Minibinder design against a TrmB N-terminal domain protein

An arginine on a loop, set apart from the helix that makes up much of the surface, is the most distinctive residue of this site. The target is the transcription regulator TrmB N-terminal domain-containing protein from Candidatus Lokiarchaeota archaeon, possibly just one domain of it, and the binder is a helical minibinder of 69 residues. All structures and binding effects here are computed, and none is measured.

Target sequence: MQQDLRSFSYKGRGSFEPNVDIKEFLFQIIEKSGPITRGEIKELTNIPRTTIYDTIVKLILMKKIKKFTVSNKKRGRPKVYYKIIK

Starting binder: MDERFANFILSVPLEELFEAALIAFELFEDDKEAERFYHRLLKRAKGDKEKQKIIREAFEEYLKLWLSQ

The predicted pose of the binder on its target:
């Protein structure tokens, strides 16, 4: 049976299909692929940057995901990762 | 693009604004983008001193977190 490729891939028309809740879609991406960075979410989904940003803020404020940093061996700005709150 | 995101951040309830702004600053890939967004938030919150105070406090917290790394 056909896998739900529509829920995974973004066709680049500037808007997501109206029958899929973007918050639920990104939550599932983070659930399946987390811990994950914003850049990796962009690579996987090709969703516009502003939509990814809005949705991550919403999910954190709703307490569905959390952010954390991973200390690199070098000083500087650490990478921020997102994962679901189990 | 960043104007829509700034409008969204400023639309959250006042009690969530500190956390929302801090999360937003951390989403950008570098400090220059985060600082530009900070100034954009202040400009769009012009006339709302309470929101501007919270945004400044969030950016100060962002700087403390990254400077301590």
């Amino acid at each position: 049976m056909q896998q739900d490729l529509r829920s995974f891939s973004y066709k680049g028309r500037g808007s997501f299909e109206p029958n899929v809740d973007i918050k639920e879609f990104l939550f599932q991406i983070i659930e399946k692929s987390g811990p994950i960075t914003r850049g990796e979410i962009k690579e996987l989904t090709n969703i516009p940057r502003t939509t990814i940003y809005d949705t991550i803020v919403k999910l954190i404020l709703m307490k569905k995901i959390k952010k954390f940093t991973v200390s690199n061996k070098k000083r500087g700005r650490p990478k921020v990762y997102y994962k679901i709150i189990k | 693009m960043d104007e829509r995101f700034a409008n969204f951040i400023l639309s959250v309830p006042l009690e969530e604004l500190f956390e929302a702004a801090l999360i937003a600053f951390e989403l950008f890939e570098d400090d220059k983008e985060a600082e530009r967004f900070y100034h954009r938030l202040l400009k769009r919150a012009k006339g709302d001193k309470e929101k501007q105070k919270i945004i400044r406090e969030a950016f100060e917290e962002y700087l403390k977190l990254w400077l301590s790394q």

The loop arginine is R77. At the start, the binder's first helix lies against target Y53, D54, V57 and K58. Its second helix runs from target L61 toward R38, and its fourth meets the target's R77 loop. Every mutation is in the binder, and each mutant is made from and compared with the best design so far, initially the starting binder.

1. D2E, A20L and I23Y together rank far lower. Binder D2, in a loop, only grazes target R49. On helix 2, A20 sits at the edge of target V57 and L61, and I23 rests against V57 and I60. The mutant cannot be placed reliably. Larger side chains at 20 and 23 may crowd the target helix, though neither is tested alone.

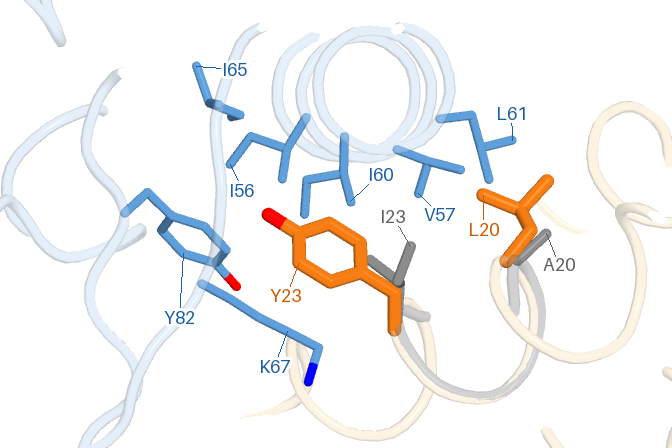
I23Y and A20L overlaid on the earlier pose near target V57, I60 and L61, with old side chains gray, new ones orange and target residues blue. Each close-up shows one of several predicted models, with close polar atoms joined by dashes; only those that persist from model to model count as bonds in the text.

2. F5Y is predicted to weaken binding greatly. On binder helix 1, F5 covers target Y53, D54 and V57. Tyrosine leaves V57 and reaches T50, which binder M1 no longer contacts. The added hydroxyl probably fits poorly here and draws the ring away from the nonpolar valine.

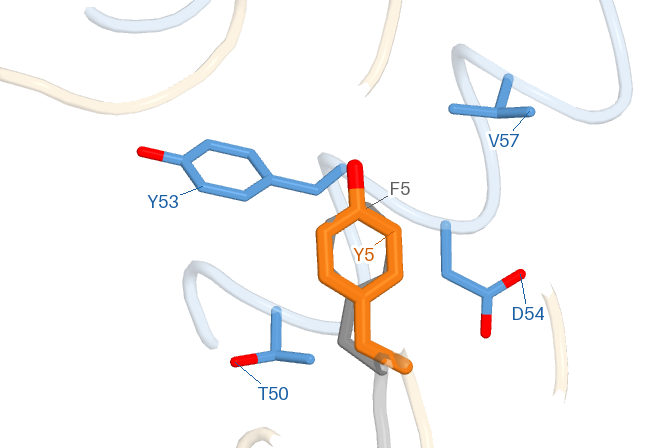
F5Y with target T50, Y53, D54 and V57.

3. With R4E, E19K and W66R, computed binding goes down sharply. Binder position 4 stays marginal to target T50. On helix 2, K19 keeps its contact with target L61 but loses the glutamate's salt bridge to K63. On helix 4, R66 gives up target P78 and V80 and puts a positive charge beside R77. Either new cation could be costly next to these basic residues.

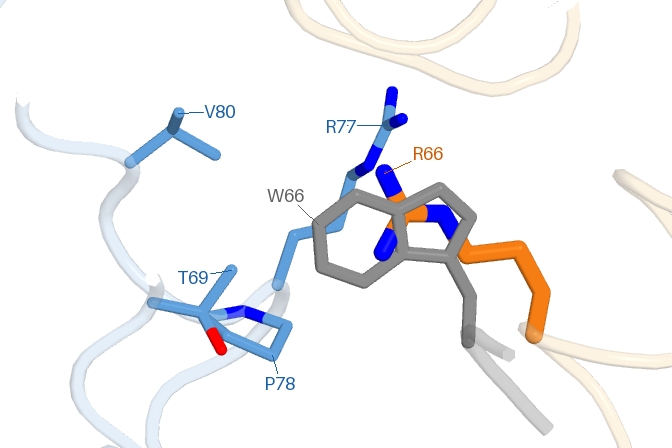
W66R with target T69, R77, P78 and V80.

4. I23T raises predicted affinity and becomes the best design so far. The threonine keeps target V57 and lets go of I60, while binder E19 gains contact with I60 and binder A20 with L61. A smaller side chain may let helix 2 settle closer, which would also fit the poor showing of the mutant containing I23Y.

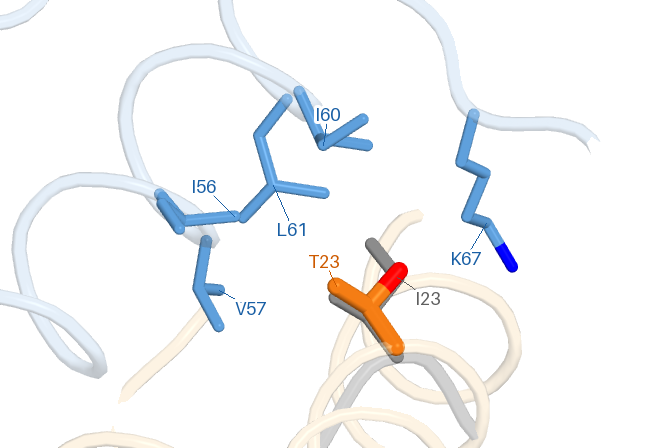
I23T with target I56, V57, I60, L61 and K67.

5. D31N leaves computed binding about the same and is not kept. On binder helix 3, the aspartate only brushes target R77, whereas asparagine forms a hydrogen bond to it. Such a bond may gain little over the hydrogen bonds both groups can make with water.

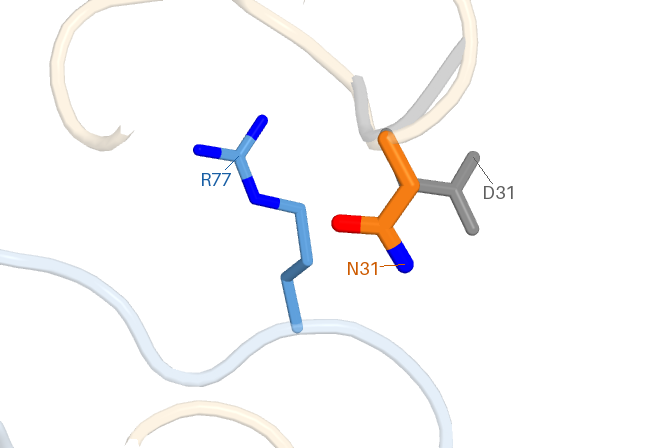
D31N with target R77.

6. V12F ranks about level and is set aside. Valine, in the loop after binder helix 1, touches target L61, and phenylalanine reaches V57 as well. However, binder F5 loses target D54 and binder A20 loses L61, so the extra bulk seems to trade some contacts for others.

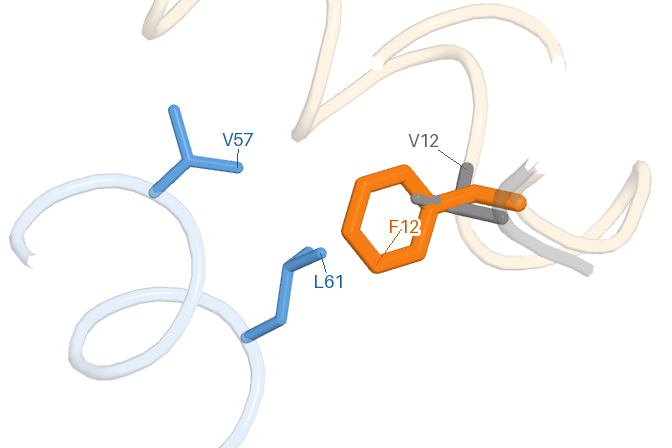
V12F with target V57 and L61.

7. Combining L22N, L27E and E29Q makes the modelled interaction far weaker, with no dependable binding position. Binder L22 is peripheral to target K67, and E29 forms a salt bridge with target R38. L27, at the end of helix 2, nestles among target R38, Y53, I56 and Y82. Burying a carboxylate in that largely nonpolar pocket is a plausible cause, though the mutations are not separated.

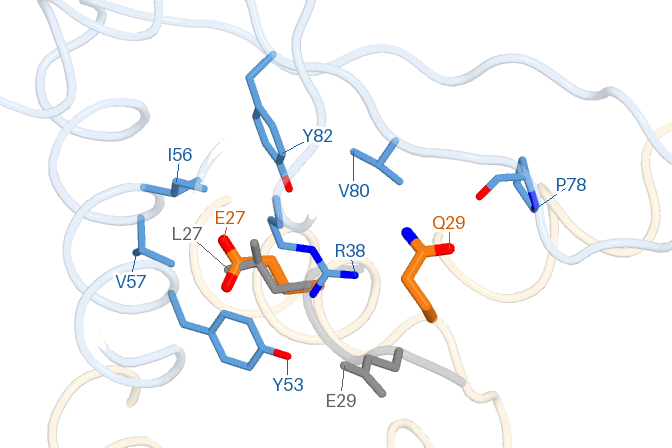
L27E and E29Q with target R38, Y53, I56 and Y82.

8. For F8G, A20E and L22A, predicted affinity is much lower. The mutant has no trustworthy placement. Glycine removes the binder ring that spans target D54, V57 and K58, and may destabilize helix 1. Glutamate puts a charge where A20 meets target L61, and alanine trims a minor contact with target K67. Their shares of the loss are unknown.

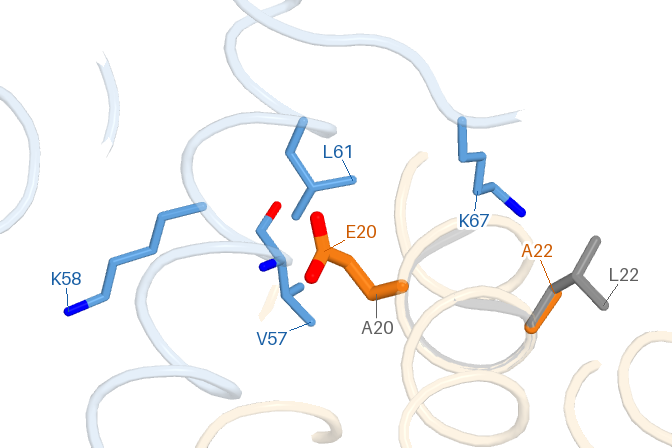
A20E and L22A overlaid on the earlier pose near target V57, K58, L61 and K67.

9. The mutant carrying F8Y, F25Y and E29A ranks lower. Binder Y8 retains target D54, V57 and K58. On helix 2, Y25 loses the backbone hydrogen bond that F25 makes to target R77. In the following loop, A29 gives up the salt bridge to target R38 but bonds to R77 through its backbone. These contacts do not single out a cause.

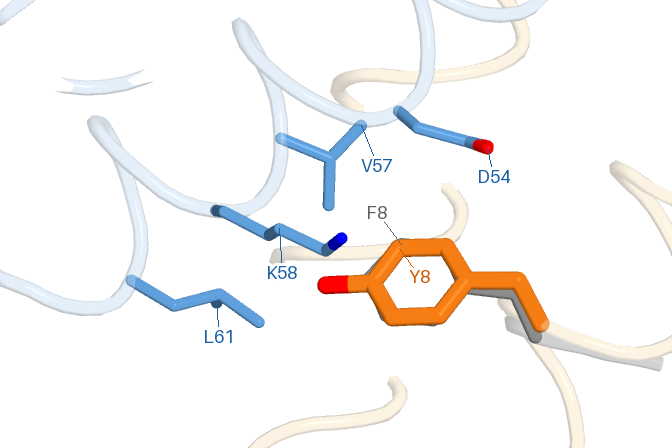
F8Y with target D54, V57, K58 and L61.

10. K32E makes no real difference to predicted affinity and is dropped. Neither side chain at this position on binder helix 3 holds a lasting contact with the target, which probably explains why reversing the charge matters so little.

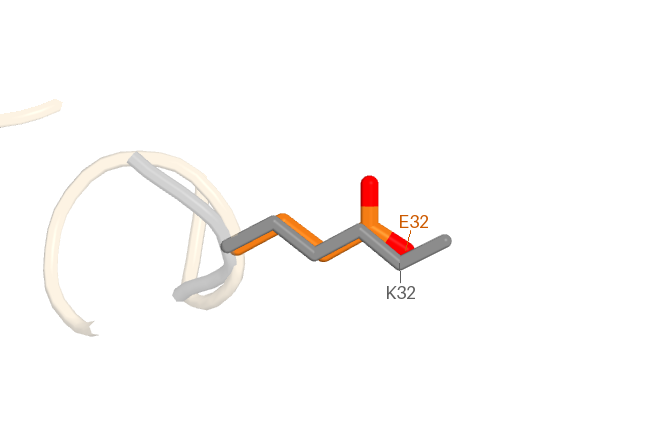
K32E, with no target residue near enough to be drawn.

11. F28M leaves the ranking essentially unchanged and is not adopted. In the loop after binder helix 2, methionine keeps the contact with target Y53 and the backbone hydrogen bond to R77. It loses target R49, and binder E29 no longer lies against R38. A flexible nonpolar chain appears to serve as well as the ring.

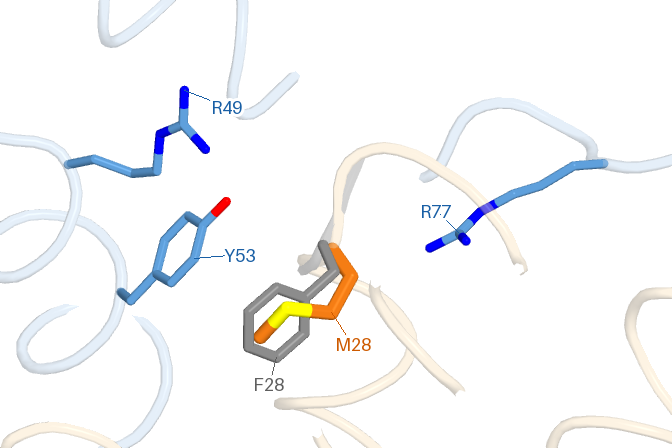
F28M with target R49, Y53 and R77.

12. F8I lowers computed binding. Isoleucine retains only target D54, losing V57 and K58, and a new backbone hydrogen bond from binder D30 to target R77 does not compensate. The shorter, branched side chain seems unable to cover the stretch of helix that the ring spans, so being hydrophobic is probably not enough here.

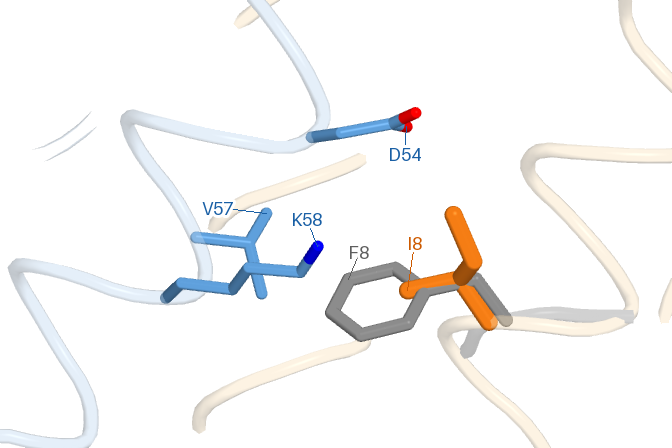
F8I with target D54, V57 and K58.

13. With M1T, E26D and E33Y, the modelled interaction is about as strong as before, and none is kept. Binder T1 withdraws from target T50, D26 preserves the salt bridge to K67 and touches V80, and Y33 loses the salt bridge to R49. Binder L27 and F28 shed some contacts, while E29 bonds to the backbone of target R38 and G39, and D31 pairs with R77. The gains and losses may cancel.

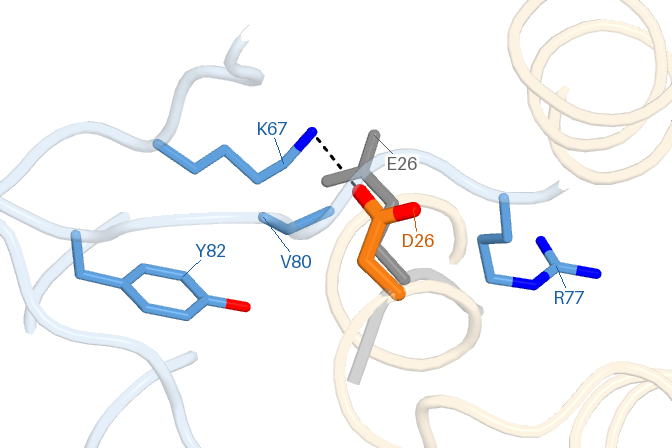
E26D with target K67, R77, V80 and Y82.

14. L27Y causes a large fall in predicted affinity. The binder's tyrosine stays against target R38 and Y53 but leaves I56 and Y82 for R49 and I52, hydrogen bonding to the R49 backbone. The backbone bond to Y53 also goes. The ring appears too large for the pocket that leucine fills, and its new contacts do not make up for that.

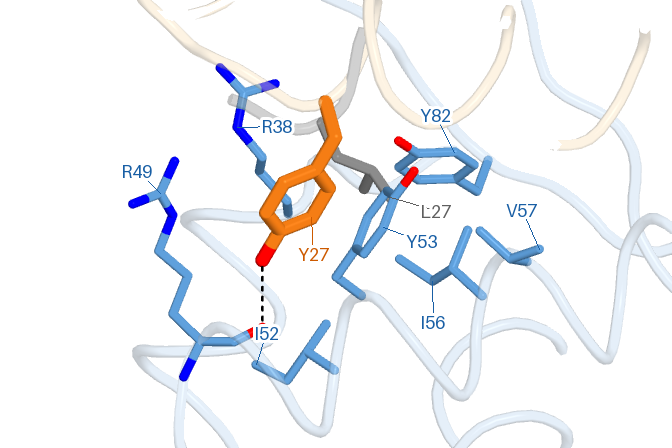
L27Y with target R38, R49, I52, Y53, I56 and Y82.

15. E29A alone holds computed binding level and is not retained. The binder loses its salt bridge to target R38 and gains a backbone hydrogen bond to R77. This suggests that the decline in mutant 9 involves F8Y, F25Y or the combination.

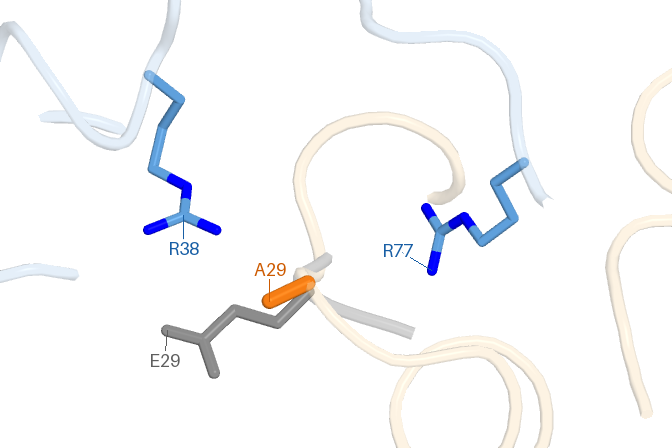
E29A with target R38 and R77.

16. E29Q ranks about the same, so the best design so far stands. Glutamine only skims target R38 and R77, and binder M1 loses target T50. The R38 salt bridge again looks dispensable, which strengthens the suspicion of L27E in mutant 7 without proving it.

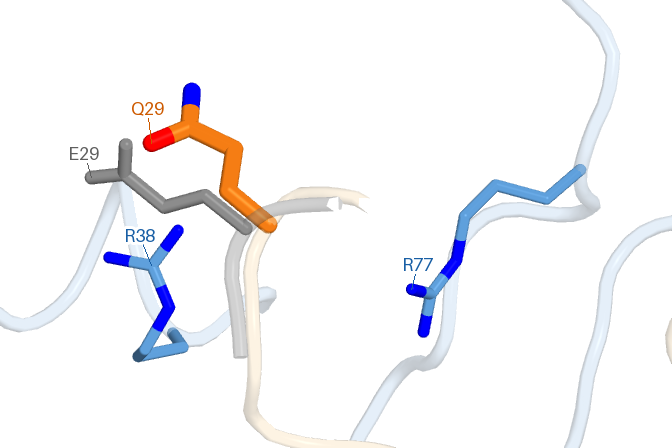
E29Q with target R38 and R77.

17. F28M, D30S and W66F together are predicted to strengthen binding, and all three are carried forward. In the best design so far, binder W66 contacts only target R77, whereas F66 lies against T69, R77, P78 and V80. M28 behaves as it does alone, and S30 stays marginal to R77. Binder T23 gains target K67 and D31 forms a salt bridge to R77, while M1 loses T50 and E26 loses a backbone bond to R77. A better fit of the smaller ring is an attractive explanation, but W66F is not isolated.

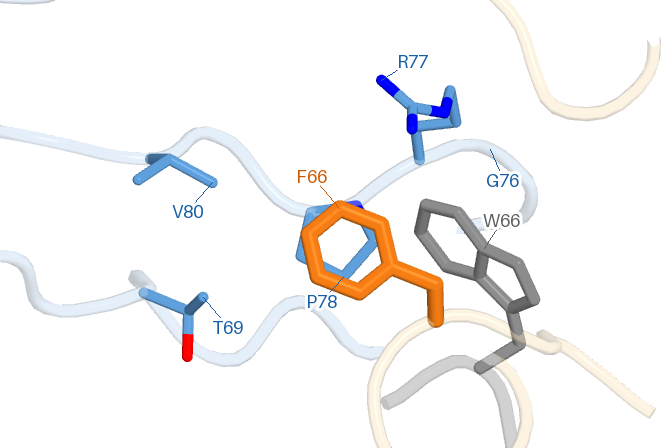
W66F with target T69, R77, P78 and V80.

18. Predicted affinity is lower with F8E, V12F and F66I. Binder E8 replaces the ring's contacts with a negative charge near target D54, and I66 retains only a glancing contact with target P78. F12 again reaches target V57 as binder A20 loses L61. Since V12F was neutral earlier, losing one or both of the rings at 8 and 66 is the likelier cause.

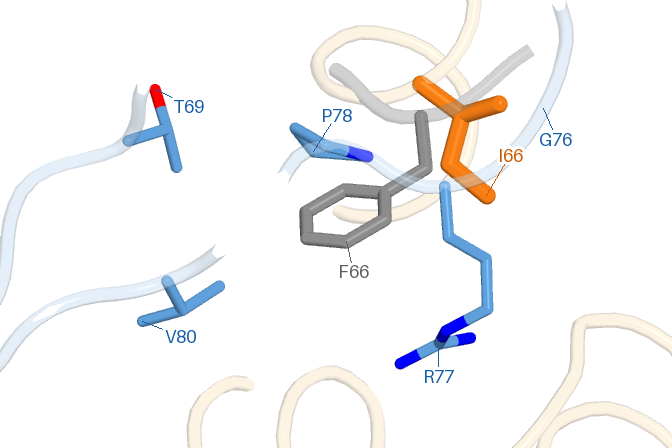
F66I with target T69, R77, P78 and V80.

19. I9K ranks far lower. On binder helix 1, I9 rests against target V57, and the lysine mutant yields no reliable complex. A charge probably suits this nonpolar spot poorly, and nearby target K58 may repel it. Disruption of the binder's own fold is also possible.

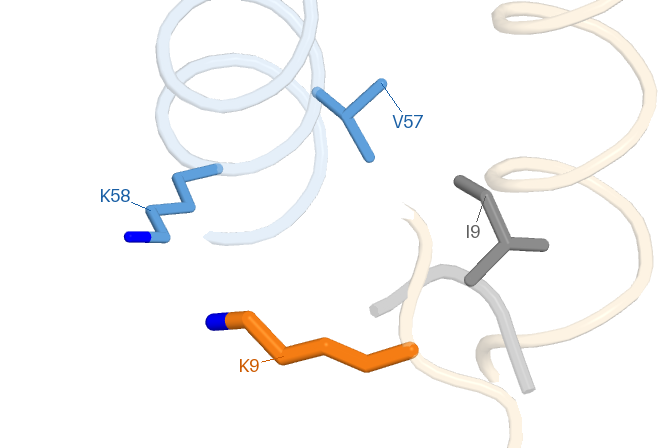
I9K overlaid on the earlier pose near target V57 and K58.

The best design overall is mutant 17, which carries I23T, F28M, D30S and W66F. It ranks higher than the starting binder, and its interface is predicted with confidence.

Final binder: MDERFANFILSVPLEELFEAALTAFELMESDKEAERFYHRLLKRAKGDKEKQKIIREAFEEYLKLFLSQ

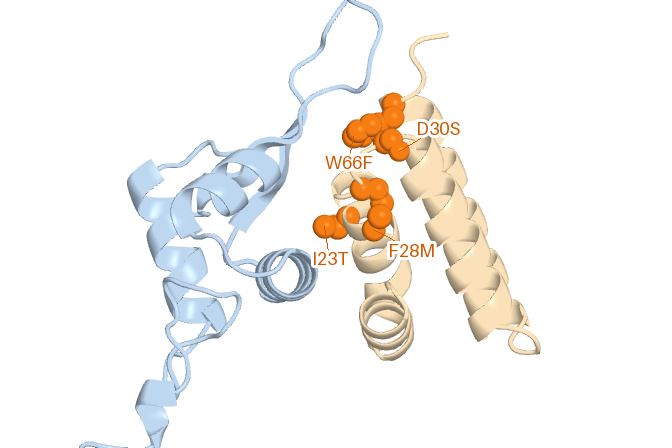
The final complex, with the target pale blue, the binder pale orange and the side chains that differ from the start as orange spheres.

The predictions favor nonpolar cover for the target helix around Y53 and V57, supplied by phenylalanine at binder positions 5 and 8 and isoleucine at 9. They favor leucine at 27 for the pocket formed by target R38, Y53, I56 and Y82, and the small threonine at 23. Phenylalanine at 66 against the target's R77 loop is part of the best combination, and position 28 accepts methionine or phenylalanine.

The final design also pairs binder acids with the basic rim: E19 with target K63, E26 with K67, E29 with R38, D31 with R77 and E33 with R49. These are not all essential in the models, since position 29 accepts neutral residues.

The clearest things to avoid are tyrosine at 5 or 27, isoleucine at 8 and lysine at 9. On the weaker evidence of combined mutations, the predictions also disfavor bulk at 20 and 23, acids at 8, 20 and 27, and positive charges facing target K63 or R77.